# Reshaping a nanobody against human RPUSD3

The target was human mitochondrial mRNA pseudouridine synthase RPUSD3.

Target sequence: LGVRPVPEDAGFGTEARHQRQPRGSCQRSGPLGDQPFAGLLPKNLSREELVDALRAAVVDRKGPLVTLNKPQGLPVTGKPGELTLFSVLPELSQSLGLREQELQVVRASGKESSGLVLLSSCPQTASRLQKYFTHARRAQRPTATYCAVTDGIPAASEGKIQAALKLEHIDGVNLTVPVKAPSRKDILEGVKKTLSHFRVVATGSGCALVQLQPLTVFSSQLQVHMVLQLCPVLGDHMYSARVGTVLGQRFLLPAENNKPQRQVLDEALLRRLHLTPSQAAQLPLHLHLHRLLLPGTRARDTPVELLAPLPPYFSRTLQCLGLRLQ

Starting nanobody, numbered sequentially along its chain: EVQLVESGGGLVKPGGSLRLSCAASGFTFSNYAAAWFRQAPGKEREFVSAISWSGDTYYADSVKGRFTISRDNAKNSLYLQMNSLRAEDTAVYYCAATPGYEDFYSSHEYDYWGQGTLVTVSS

Predicted starting complex, target first:
């Protein structure tokens, strides 16, 4: 089992330390330069191929619980008819031998992120875990830890990010927008106060490996939180344009006037990653749900830890930048 | 004062149809995702259907093809058309809303709830 008991109130439960790694020996993409990032979903994935990929992504099965390592770019939900995790749950259930039992999503990373997805074939277990996660968030006790690579290094080595966020519908795109000093009317208009904790694990080449623990739920919360720190997540092609640079200094730009665009990386960073600008425009989001704490079997048992391995493209980036998770 | 008020529940024979309504007030409903949950006696509350602020719909496997969720933002209303009703659909049905979620299946992610309306499917 890849699961260990951890302390009940474990925040950043690993003993990861901020340390500088030796310079990476990152290898360039060889004759496969057309696909610089290993581990991504194919573009022309059929429904059957998706089910096969998800079956292969199972990292743990315990009782009614099924744990997946979700590939980046697979939406959990989407428009009717769209190929999503939710849309293929019946086929996945049959593929796993759970034919008469409906799989339910208990916890999942979002479309753009990769990492842990927790499913249950038992409604009672799903309800118990959803209550557990909600209670923990309301008590400001983190249960989920994401790993991210950021373009830029946060000024503090750890801290809290608080922001009031709202969804705006701009030119057919749903965008998460920060709201300053929200009023009671703003809350009724759909503004939600959000909170995450972060810790810088390592730095190198102007980038950071950051652990992020959301304590609230809102669309694109972690991406926007890092933009507010002027340190966009690597591969963030939705919000990174909100960080502008003038004479080497970074500034926040108005969210409503800065539509999504492909992230632009400076020349030194491109060189360290062994990427052309064209390849960098295809960077996957480096945001991975790495760790979940689950309640123990009995009330007094220590929480159980679930881990999802970093995707190959994520590990390559860490090696290129000389960063190490530990 | 935020309110969600369900209506349209009642007694119906198996195979019949029923349309539930949920009237929202005291908040800007069009900026919220909305959902229906149900709870049968002695059972846990379970997800039935959800609709995003932009109209994308989601269904529990048990109701796909039989139930249709819709919304009318001009009337601040949410609807659930239930066709081909079965005895196992008997439950109290609840309307819920949230400004943003990652886990639309999880009842604990919804900020506002109605009082529920009873649907009984029996011969």
């Amino acid at each position: 089992l890849g699961v260990r008991p951890v302390p009940e109130d474990a925040g950043f439960g690993t003993e990861a330390r901020h340390q500088r790694q030796p310079r990476g020996s990152c290898q360039r993409s060889g004759p496969l330069g057309d696909q610089p990032f290993a581990g991504l979903l194919p573009k022309n994935l059929s429904r059957e191929e998706l089910v096969d990929a998800l079956r292969a992504a199972v990292v743990d099965r315990k009782g009614p619980l099924v744990t997946l390592n979700k590939p980046q770019g697979l939406p959990v939900t989407g428009k009717p008819g769209e190929l999503t995790l939710f849309s293929v749950l019946p086929e996945l259930s049959q593929s796993l031998g759970l034919r008469e039992q409906e799989l339910q999503v208990v916890r999942a990373s979002g479309k753009e992120s990769s990492g842990l997805v927790l499913l249950s074939s038992c409604p009672q277990t799903a309800s118990r875990l959803q209550k557990y996660f909600t209670h923990a968030r309301r008590a400001q006790r983190p249960t989920a830890t994401y790993c991210a690579v950021t373009d830029g290094i946060p000024a503090a080595s750890e801290g809290k990010i608080q922001a009031a966020l709202k969804l705006e519908h701009i030119d057919g795109v749903n965008l998460t927008v920060p709201v300053k000093a929200p009023s009671r009317k703003d809350i009724l208009e759909g503004v939600k106060k959000t909170l995450s904790h972060f810790r810088v694990v390592a730095t190198g080449s102007g980038c950071a490996l950051v652990q992020l623990q959301p304590l609230t739920v809102f669309s694109s919360q972690l991406q926007v939180h890092m933009v507010l720190q002027l340190c966009p997540v690597l591969g963030d092609h939705m919000y990174s344009a909100r960080v502008g640079t003038v004479l080497g200094q970074r500034f926040l730009l108005p969210a409503e006037n800065n539509k999504p665009q492909r992230q632009v990386l400076d020349e030194a960073l491109l060189r360290r990653l062994h990427l052309t600008p064209s390849q960098a425009a295809q960077l996957p989001l480096h945001l991975h749900l790495h760790r979940l704490l689950l309640p123990g079997t009995r009330a007094r048992d220590t929480p159980v830890e679930l881990l999802a391995p970093l995707p190959p493209y994520f590990s390559r980036t860490l090696q290129c930048l000389g960063l190490r998770l530990q | 004062e935020v309110q969600l008020v369900e209506s349209g529940g009642g007694l119906v024979k198996p195979g019949g149809s029923l349309r539930l309504s949920c009237a929202a007030s005291g908040f800007t409903f069009s900026n919220y995702a909305a959902a229906w949950f149900r709870q049968a006696p002695g059972k846990e509350r379970e997800f039935v259907s959800a609709i995003s602020w932009s109209g994308d719909t989601y269904y529990a496997d048990s109701v796909k093809g039989r139930f249709t969720i819709s919304r009318d933002n001009a009337k601040n209303s949410l609807y659930l058309q239930m066709n081909s009703l079965r005895a196992e659909d008997t439950a109290v049905y609840y309307c819920a809303a949230t400004p943003g979620y990652e886990d639309f299946y999880s009842s604990h992610e919804y900020d506002y709830w109605g009082q529920g309306t009873l649907v009984t499917v029996s011969s």

All structures and binding outcomes described here were predicted by computation, and none was measured.

## Round 1: Positions 53 and 56

In the binder's CDR2, swapping tryptophan 53 to tyrosine and aspartate 56 to serine was predicted to weaken binding greatly, so the starting design stayed. Trp53 had rested against target Leu167, His169 and Asn174, hydrogen bonding to the latter two, while Asp56 lay against target Lys79. The variant could not be placed reliably. Losing the large indole ring was a plausible cause, though that swap was not isolated.

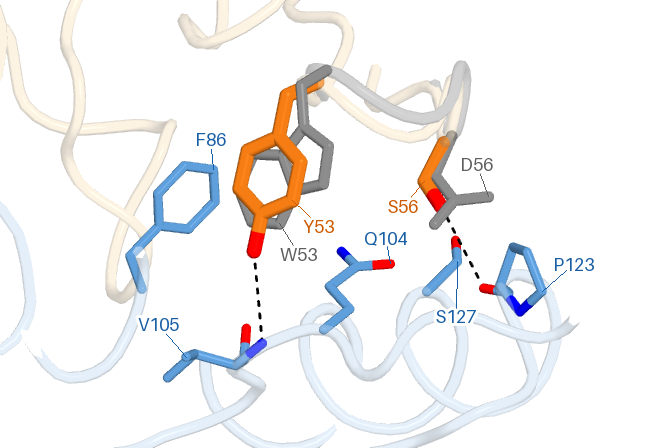
Tryptophan 53 to tyrosine and aspartate 56 to serine, with the old binder overlaid on the new pose: old side chains gray, new ones orange, and target residues, including Phe86, Val105 and Ser127, blue. Dashes in these pictures mark polar contacts in a single prediction; the discussion ignores those that don't recur across predictions.

## Round 2: Positions 56 and 109

Aspartate 56 to serine, paired with glutamate 109 to aspartate in CDR3, made the nanobody more likely to bind, by the model. Ser56 only grazed target Lys79. The shorter Asp109 kept the salt bridge to target Arg137 but left target Val217, and binder Gly100 gained backbone hydrogen bonding with target Ser219, which may have helped. This became the best design so far.

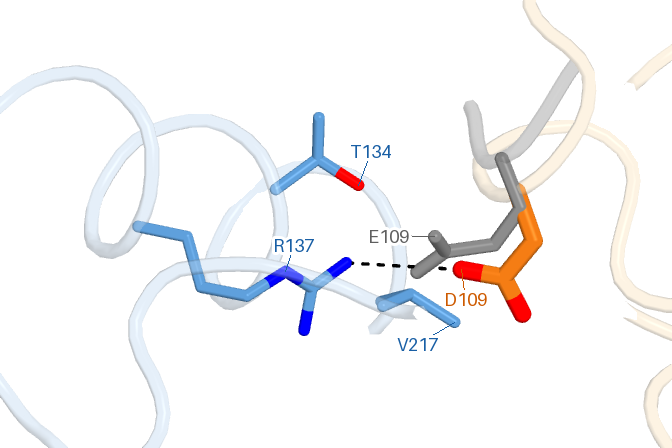
Glutamate 109 to aspartate, with target Thr134, Arg137 and Val217.

## Round 3: Positions 61, 98, 106 and 109

Four swaps came together: aspartate 61 to lysine, threonine 98 to glutamate, serine 106 to glutamate and aspartate 109 to glutamate. The variant was predicted to bind more tightly and was carried forward.

The pose shifted. In the framework, Lys61 removed a negative charge from beside target Glu102. In CDR3, Glu106 traded serine's contact with target Gln130 for salt bridges to target Arg107 and Arg137, while Glu109 moved its bridge to target Arg138. Position 98 still scarcely reached target Lys192. Better charge matching probably contributed.

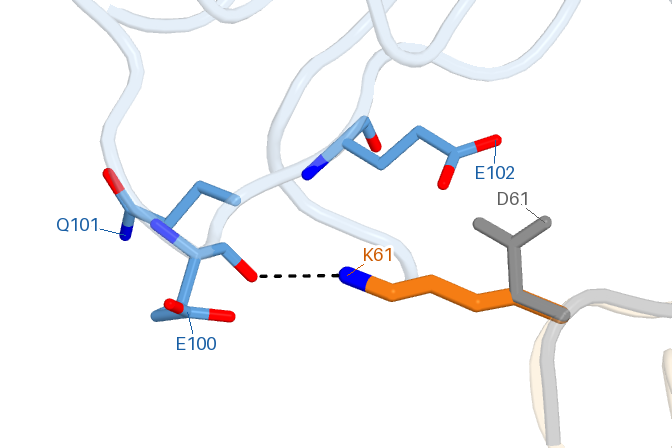
Aspartate 61 to lysine near target Glu100, Gln101 and Glu102, with the old binder overlaid on the new pose.

## Round 4: Position 106

On its own, glutamate 106 to aspartate was predicted to weaken binding and was dropped. The pose moved, and Asp106 lay against target Gln130, without the bridges to target Arg107 and Arg137 or the contact with target Val217. One carbon shorter, aspartate apparently lacked the reach.

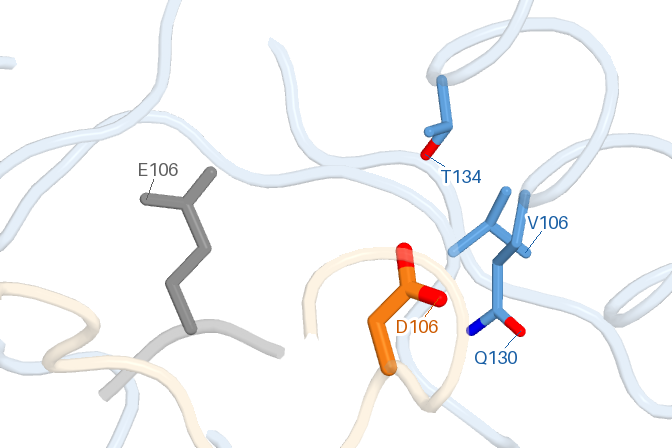
Glutamate 106 to aspartate near target Val106, Gln130 and Thr134, with the old binder overlaid on the new pose.

## Round 5: Positions 54 and 56

With serine 54 to glutamate and serine 56 to aspartate, the nanobody was far less likely to bind, by the model, and neither swap was kept. Glu54 turned a faint contact with target Asn174 into a hydrogen bond, and Asp56 exchanged contact with target Gly78 for a salt bridge to target Lys79. However, the pose changed and binder Trp53 lost its packing against target Glu168 and His169, which may have outweighed those gains.

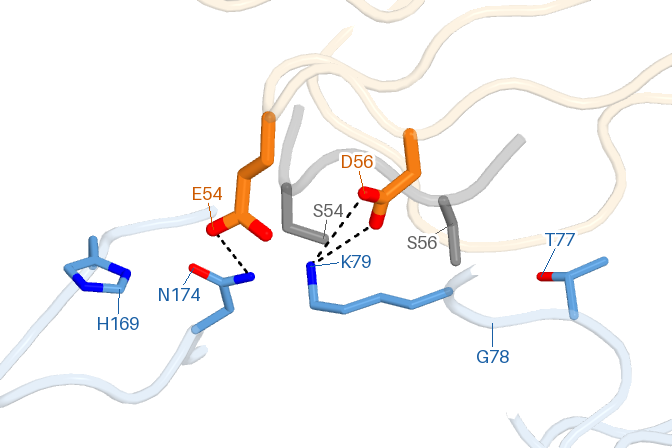
Serine 54 to glutamate and serine 56 to aspartate, with target Gly78, Lys79, His169 and Asn174.

## Round 6: Positions 61, 101 and 106

Lysine 61 to arginine, tyrosine 101 to leucine and glutamate 106 to aspartate were together predicted to strengthen binding, giving a new best design so far. In a shifted pose, Arg61 formed a salt bridge with target Glu102, which lysine had merely touched, and leaned on target Pro90. Leu101, like the tyrosine, hardly met the target. Asp106 again gave up its arginine partners. Since that swap had fared poorly alone, the other two probably compensated.

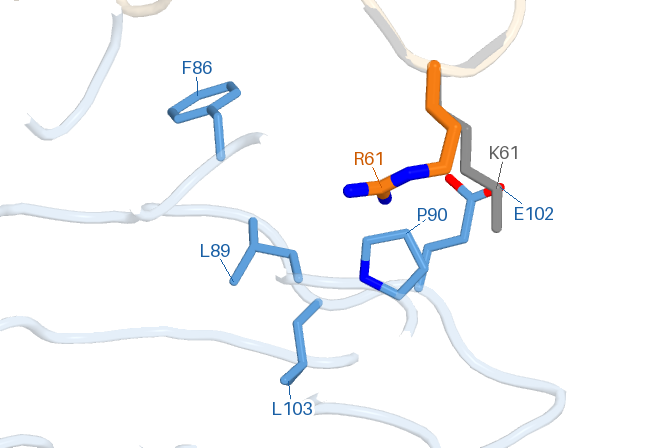
Lysine 61 to arginine near target Phe86, Pro90 and Glu102, with the old binder overlaid on the new pose.

## Round 7: Positions 28, 31, 58 and 108

This round combined threonine 28 to methionine, asparagine 31 to lysine, tyrosine 58 to leucine and histidine 108 to tyrosine. The result was predicted to bind more weakly and was set aside.

In CDR1, Met28 preserved the backbone bond to target Leu188, but Lys31 lost the hydrogen bond to target Glu189's backbone. Leu58 exchanged target Gly78 for Phe86. Tyr108 retained histidine's packing and added a backbone bond to target Arg137, while binder Glu109 lost a salt bridge to that arginine. No single swap could be blamed.

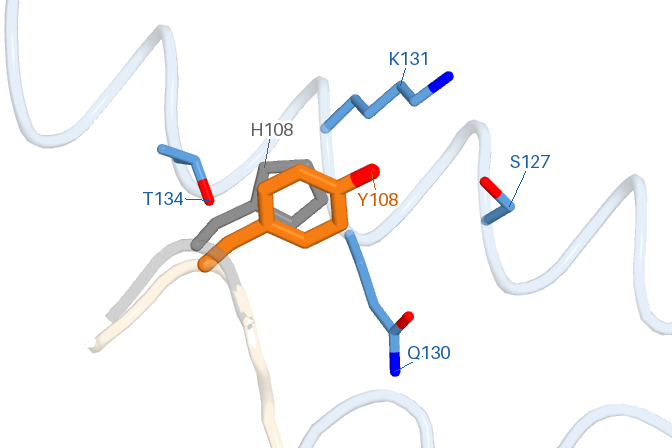
Histidine 108 to tyrosine, with target Ser127, Gln130, Lys131 and Thr134.

## Round 8: Positions 34, 61 and 101

Swapping alanine 34 to methionine, arginine 61 to aspartate and leucine 101 to tyrosine was predicted to weaken binding sharply, and the best design so far stood. Position 34 made no lasting target contact either way, and position 101 only brushed target Val217. Asp61 lost the salt bridge to target Glu102 and most of the contact with target Pro90, making the charge reversal the likeliest cause.

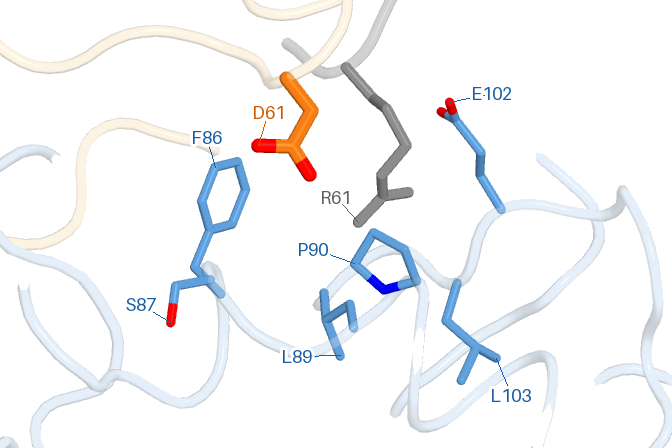
Arginine 61 to aspartate, with target Ser87, Pro90 and Glu102.

## Round 9: Positions 31, 56, 102, 103 and 107

The binder received asparagine 31 to histidine, serine 56 to glutamate, glutamate 102 to aspartate, aspartate 103 to glutamate and serine 107 to alanine. It was predicted to bind more tightly, and all five swaps were kept.

His31 and Asp102 preserved hydrogen bonds to target Glu189 and Ser219, respectively, and position 107 stayed off the interface. Glu56 made fuller contact with target Lys79, while Glu103 remained against target Val76 and added a hydrogen bond to target Thr77. Binder Ser54 also gained one to target Asn174. These additions may have shared the benefit.

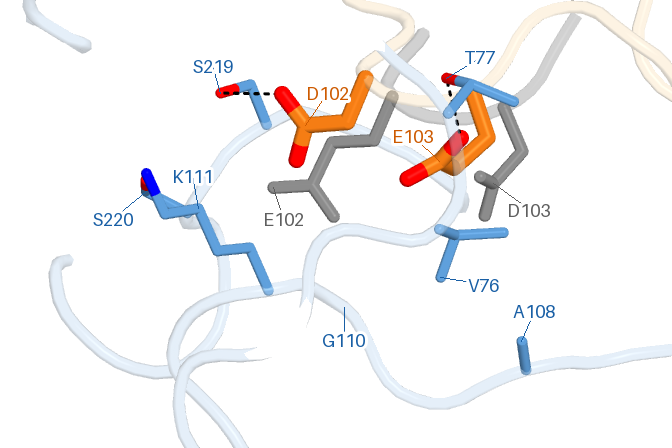
Glutamate 102 to aspartate and aspartate 103 to glutamate, with target Val76, Thr77 and Ser219.

## Round 10: Position 57

Threonine 57 to tyrosine left predicted binding about the same and was not adopted. The ring settled against target Pro80, which threonine had only skimmed, but binder Tyr32 lost its packing against target Leu188. Gains and losses seemed to cancel.

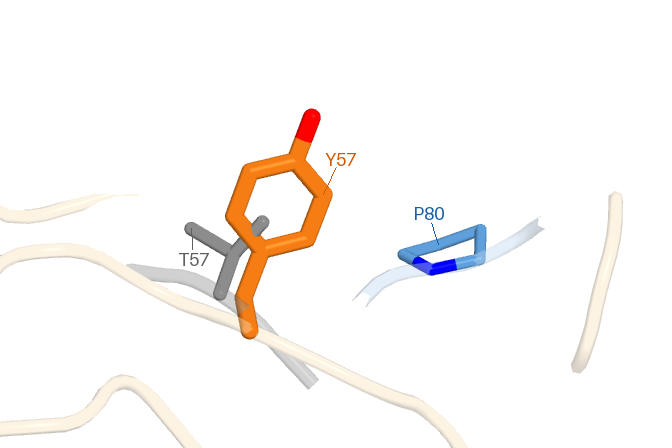
Threonine 57 to tyrosine, with target Pro80.

## Round 11: Position 31

After histidine 31 to arginine, the nanobody was about as likely to bind, by the model, so histidine stayed. Arg31 traded the hydrogen bond to target Glu189's backbone for one to target Leu167's and formed a salt bridge with target Glu168. Elsewhere, binder Arg61 came near target Arg47. That repulsion, or the cost of stripping water from charged groups, may have offset the bridge.

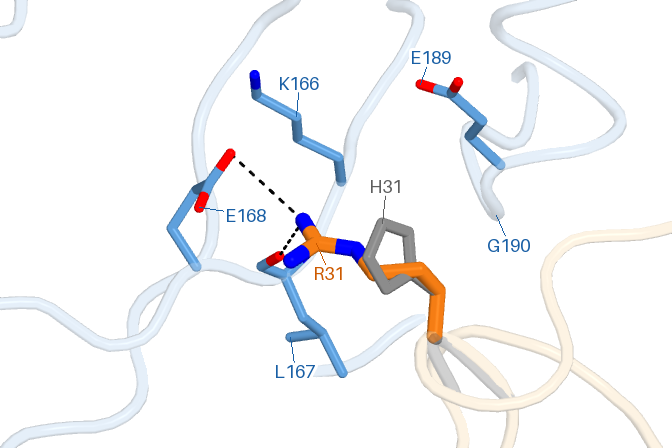
Histidine 31 to arginine, with target Leu167, Glu168 and Glu189.

## Round 12: Positions 31 and 56

Combining histidine 31 to arginine with glutamate 56 to aspartate made little difference to predicted binding, and neither was retained. Arg31 again bridged to target Glu168. Asp56 lay against target Lys79 as glutamate had, suggesting that either acid fitted here.

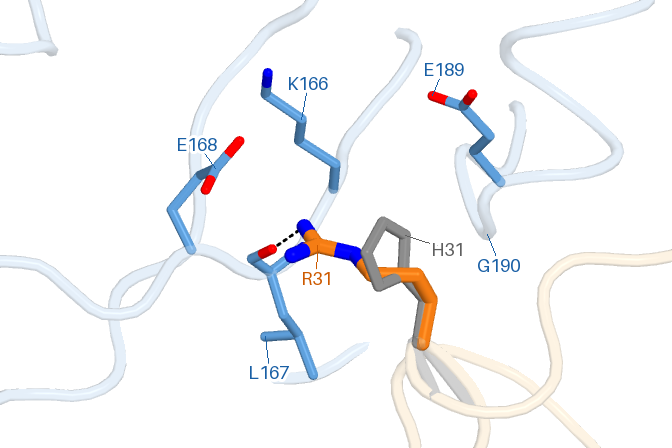
Histidine 31 to arginine, with target Lys166, Leu167, Glu168 and Glu189.

## Round 13: Positions 31, 54 and 56

Histidine 31 to arginine, serine 54 to glutamate and glutamate 56 to aspartate left predicted binding essentially level, so the best design so far remained. Arg31 and Asp56 formed salt bridges with target Glu168 and Lys79, respectively. Glu54 hydrogen bonded to target His169 as well as serine's partner, Asn174. The acidic pair from round 5 was thus tolerated in this background, although the extra polar contacts brought no clear gain.

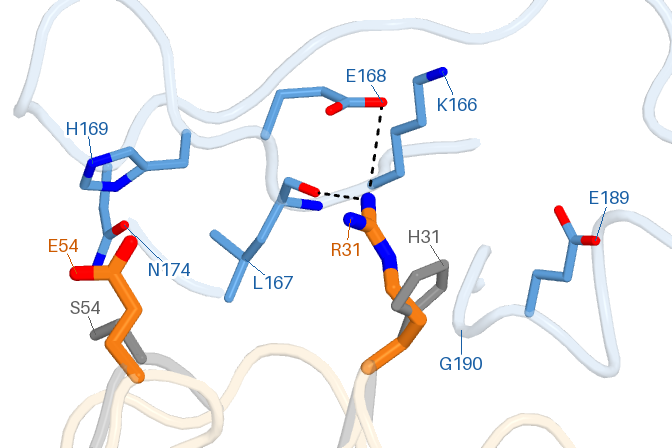
Histidine 31 to arginine and serine 54 to glutamate, with target Glu168, His169, Asn174 and Glu189.

## Round 14: Positions 31, 56 and 110

A variant carrying histidine 31 to arginine, glutamate 56 to aspartate and tyrosine 110 to phenylalanine was predicted to bind more weakly and was discarded. Only Phe110 distinguished it from round 12, yet neither ring there made lasting target contact. Binder Phe27 and Tyr32 lost their packing against target Leu188, so the missing hydroxyl may have acted indirectly, perhaps through the shape of CDR3.

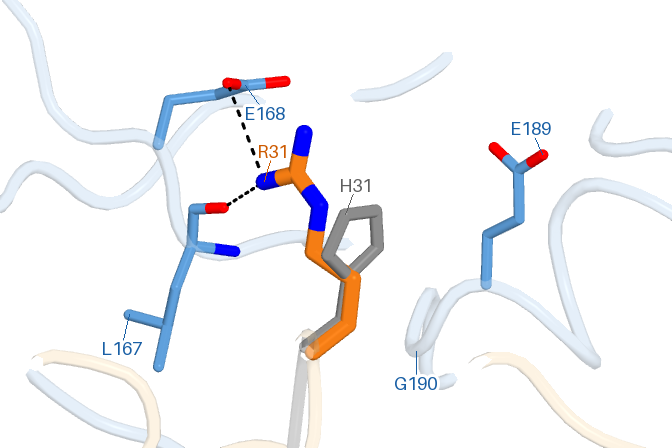
Histidine 31 to arginine, with target Leu167, Glu168, Glu189 and Gly190.

## Round 15: Position 54

Serine 54 to threonine was predicted to strengthen binding slightly and was carried forward. A hydrogen bond to target Asn174 gave way to packing against target His169. Threonine's extra methyl group may have offered a somewhat closer fit.

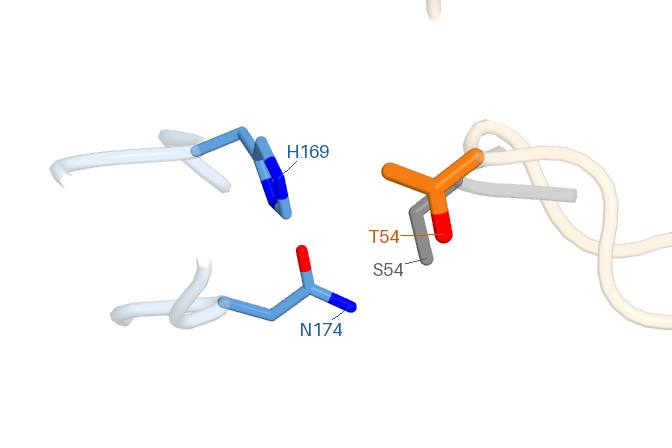
Serine 54 to threonine, with target His169 and Asn174.

## Round 16: Position 101

Leucine 101 to asparagine made the nanobody less likely to bind, by the model, and leucine stayed. Both side chains only grazed target Val217, so direct contacts did not explain the result. Binder Thr54 and Glu103 lost their packing against target His169 and Val76, respectively, hinting at an indirect effect.

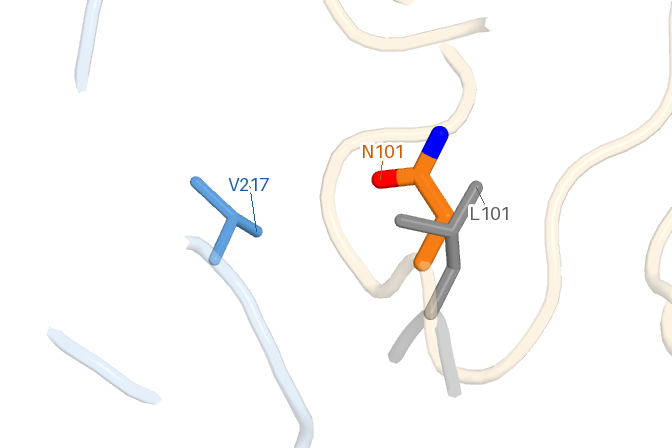
Leucine 101 to asparagine, with target Val217.

## Round 17: Positions 58 and 105

With tyrosine 58 to histidine and tyrosine 105 to tryptophan, predicted binding was about unchanged, and the pair was not kept. His58 preserved contact with target Thr77 and Gly78. The larger Trp105 still met target Phe86 and Val105, bonded to the latter's backbone, and reached target Val76 and Thr77. Binder Glu103 lost its own packing on Val76, however, so contact may simply have been redistributed.

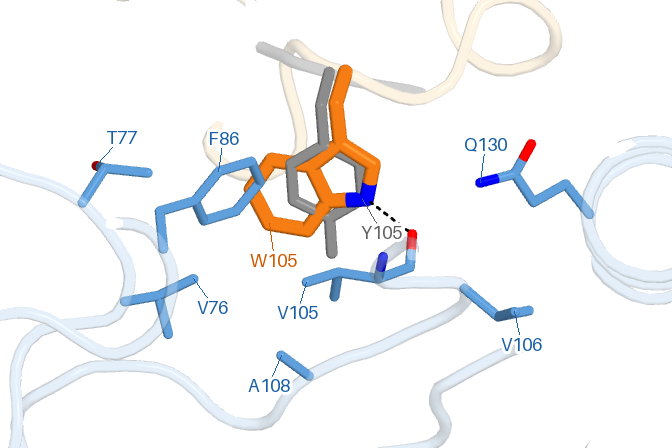
Tyrosine 105 to tryptophan, with target Val76, Thr77, Phe86 and Val105.

## The resulting design

The design from round 15 was the best overall. Its interface was modelled with confidence, and it was predicted to bind far more tightly than the starting nanobody.

Final sequence: EVQLVESGGGLVKPGGSLRLSCAASGFTFSHYAAAWFRQAPGKEREFVSAISWTGETYYARSVKGRFTISRDNAKNSLYLQMNSLRAEDTAVYYCAAEPGLDEFYDAHEYDYWGQGTLVTVSS

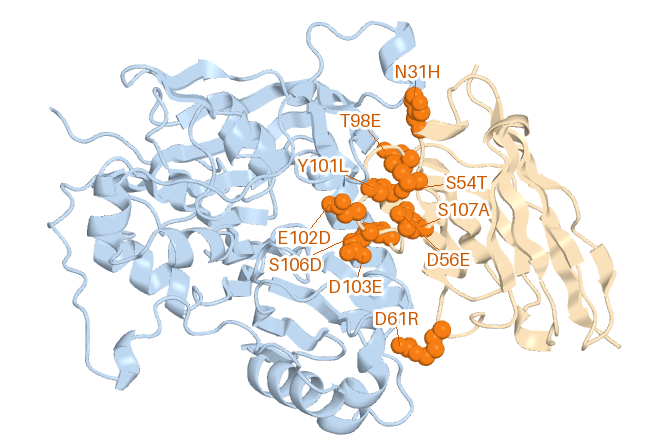
The final complex, with the target pale blue, the binder pale orange and side chains that differ from the start as orange spheres.

## What the predictions favored against RPUSD3

The predictions favored aromatic side chains across the binder's loops: Phe27 and Tyr32 around target Leu188, Trp53 against target Leu167 to His169 and Asn174, Tyr58 on target Thr77 and Gly78, and Tyr105 on target Phe86 and Val105. Backbone hydrogen bonds joined binder Thr28 to target Leu188 and binder Gly100 to target Ser219, while binder His108 lay along the target helix bearing Gln130.

They also favored matched charges: arginine at binder position 61 facing target Glu102, and an acidic CDR3, whose Glu98 and Asp111 ultimately paired with target Lys192 and Arg138. Binder Asp102 and Glu103 supplied hydrogen bonds, and threonine had a small edge over serine at binder position 54. At binder position 106, glutamate beat aspartate in the only direct comparison, although the final design carried aspartate.

In the binder, the predictions argued against asparagine at 101 and phenylalanine at 110, despite their scant target contact, and less certainly against an acid at 61 or a smaller ring at 53. Added salt bridges at 31 and 56 brought no clear predicted gain, so a new contact had to be weighed against changes across the rest of the interface.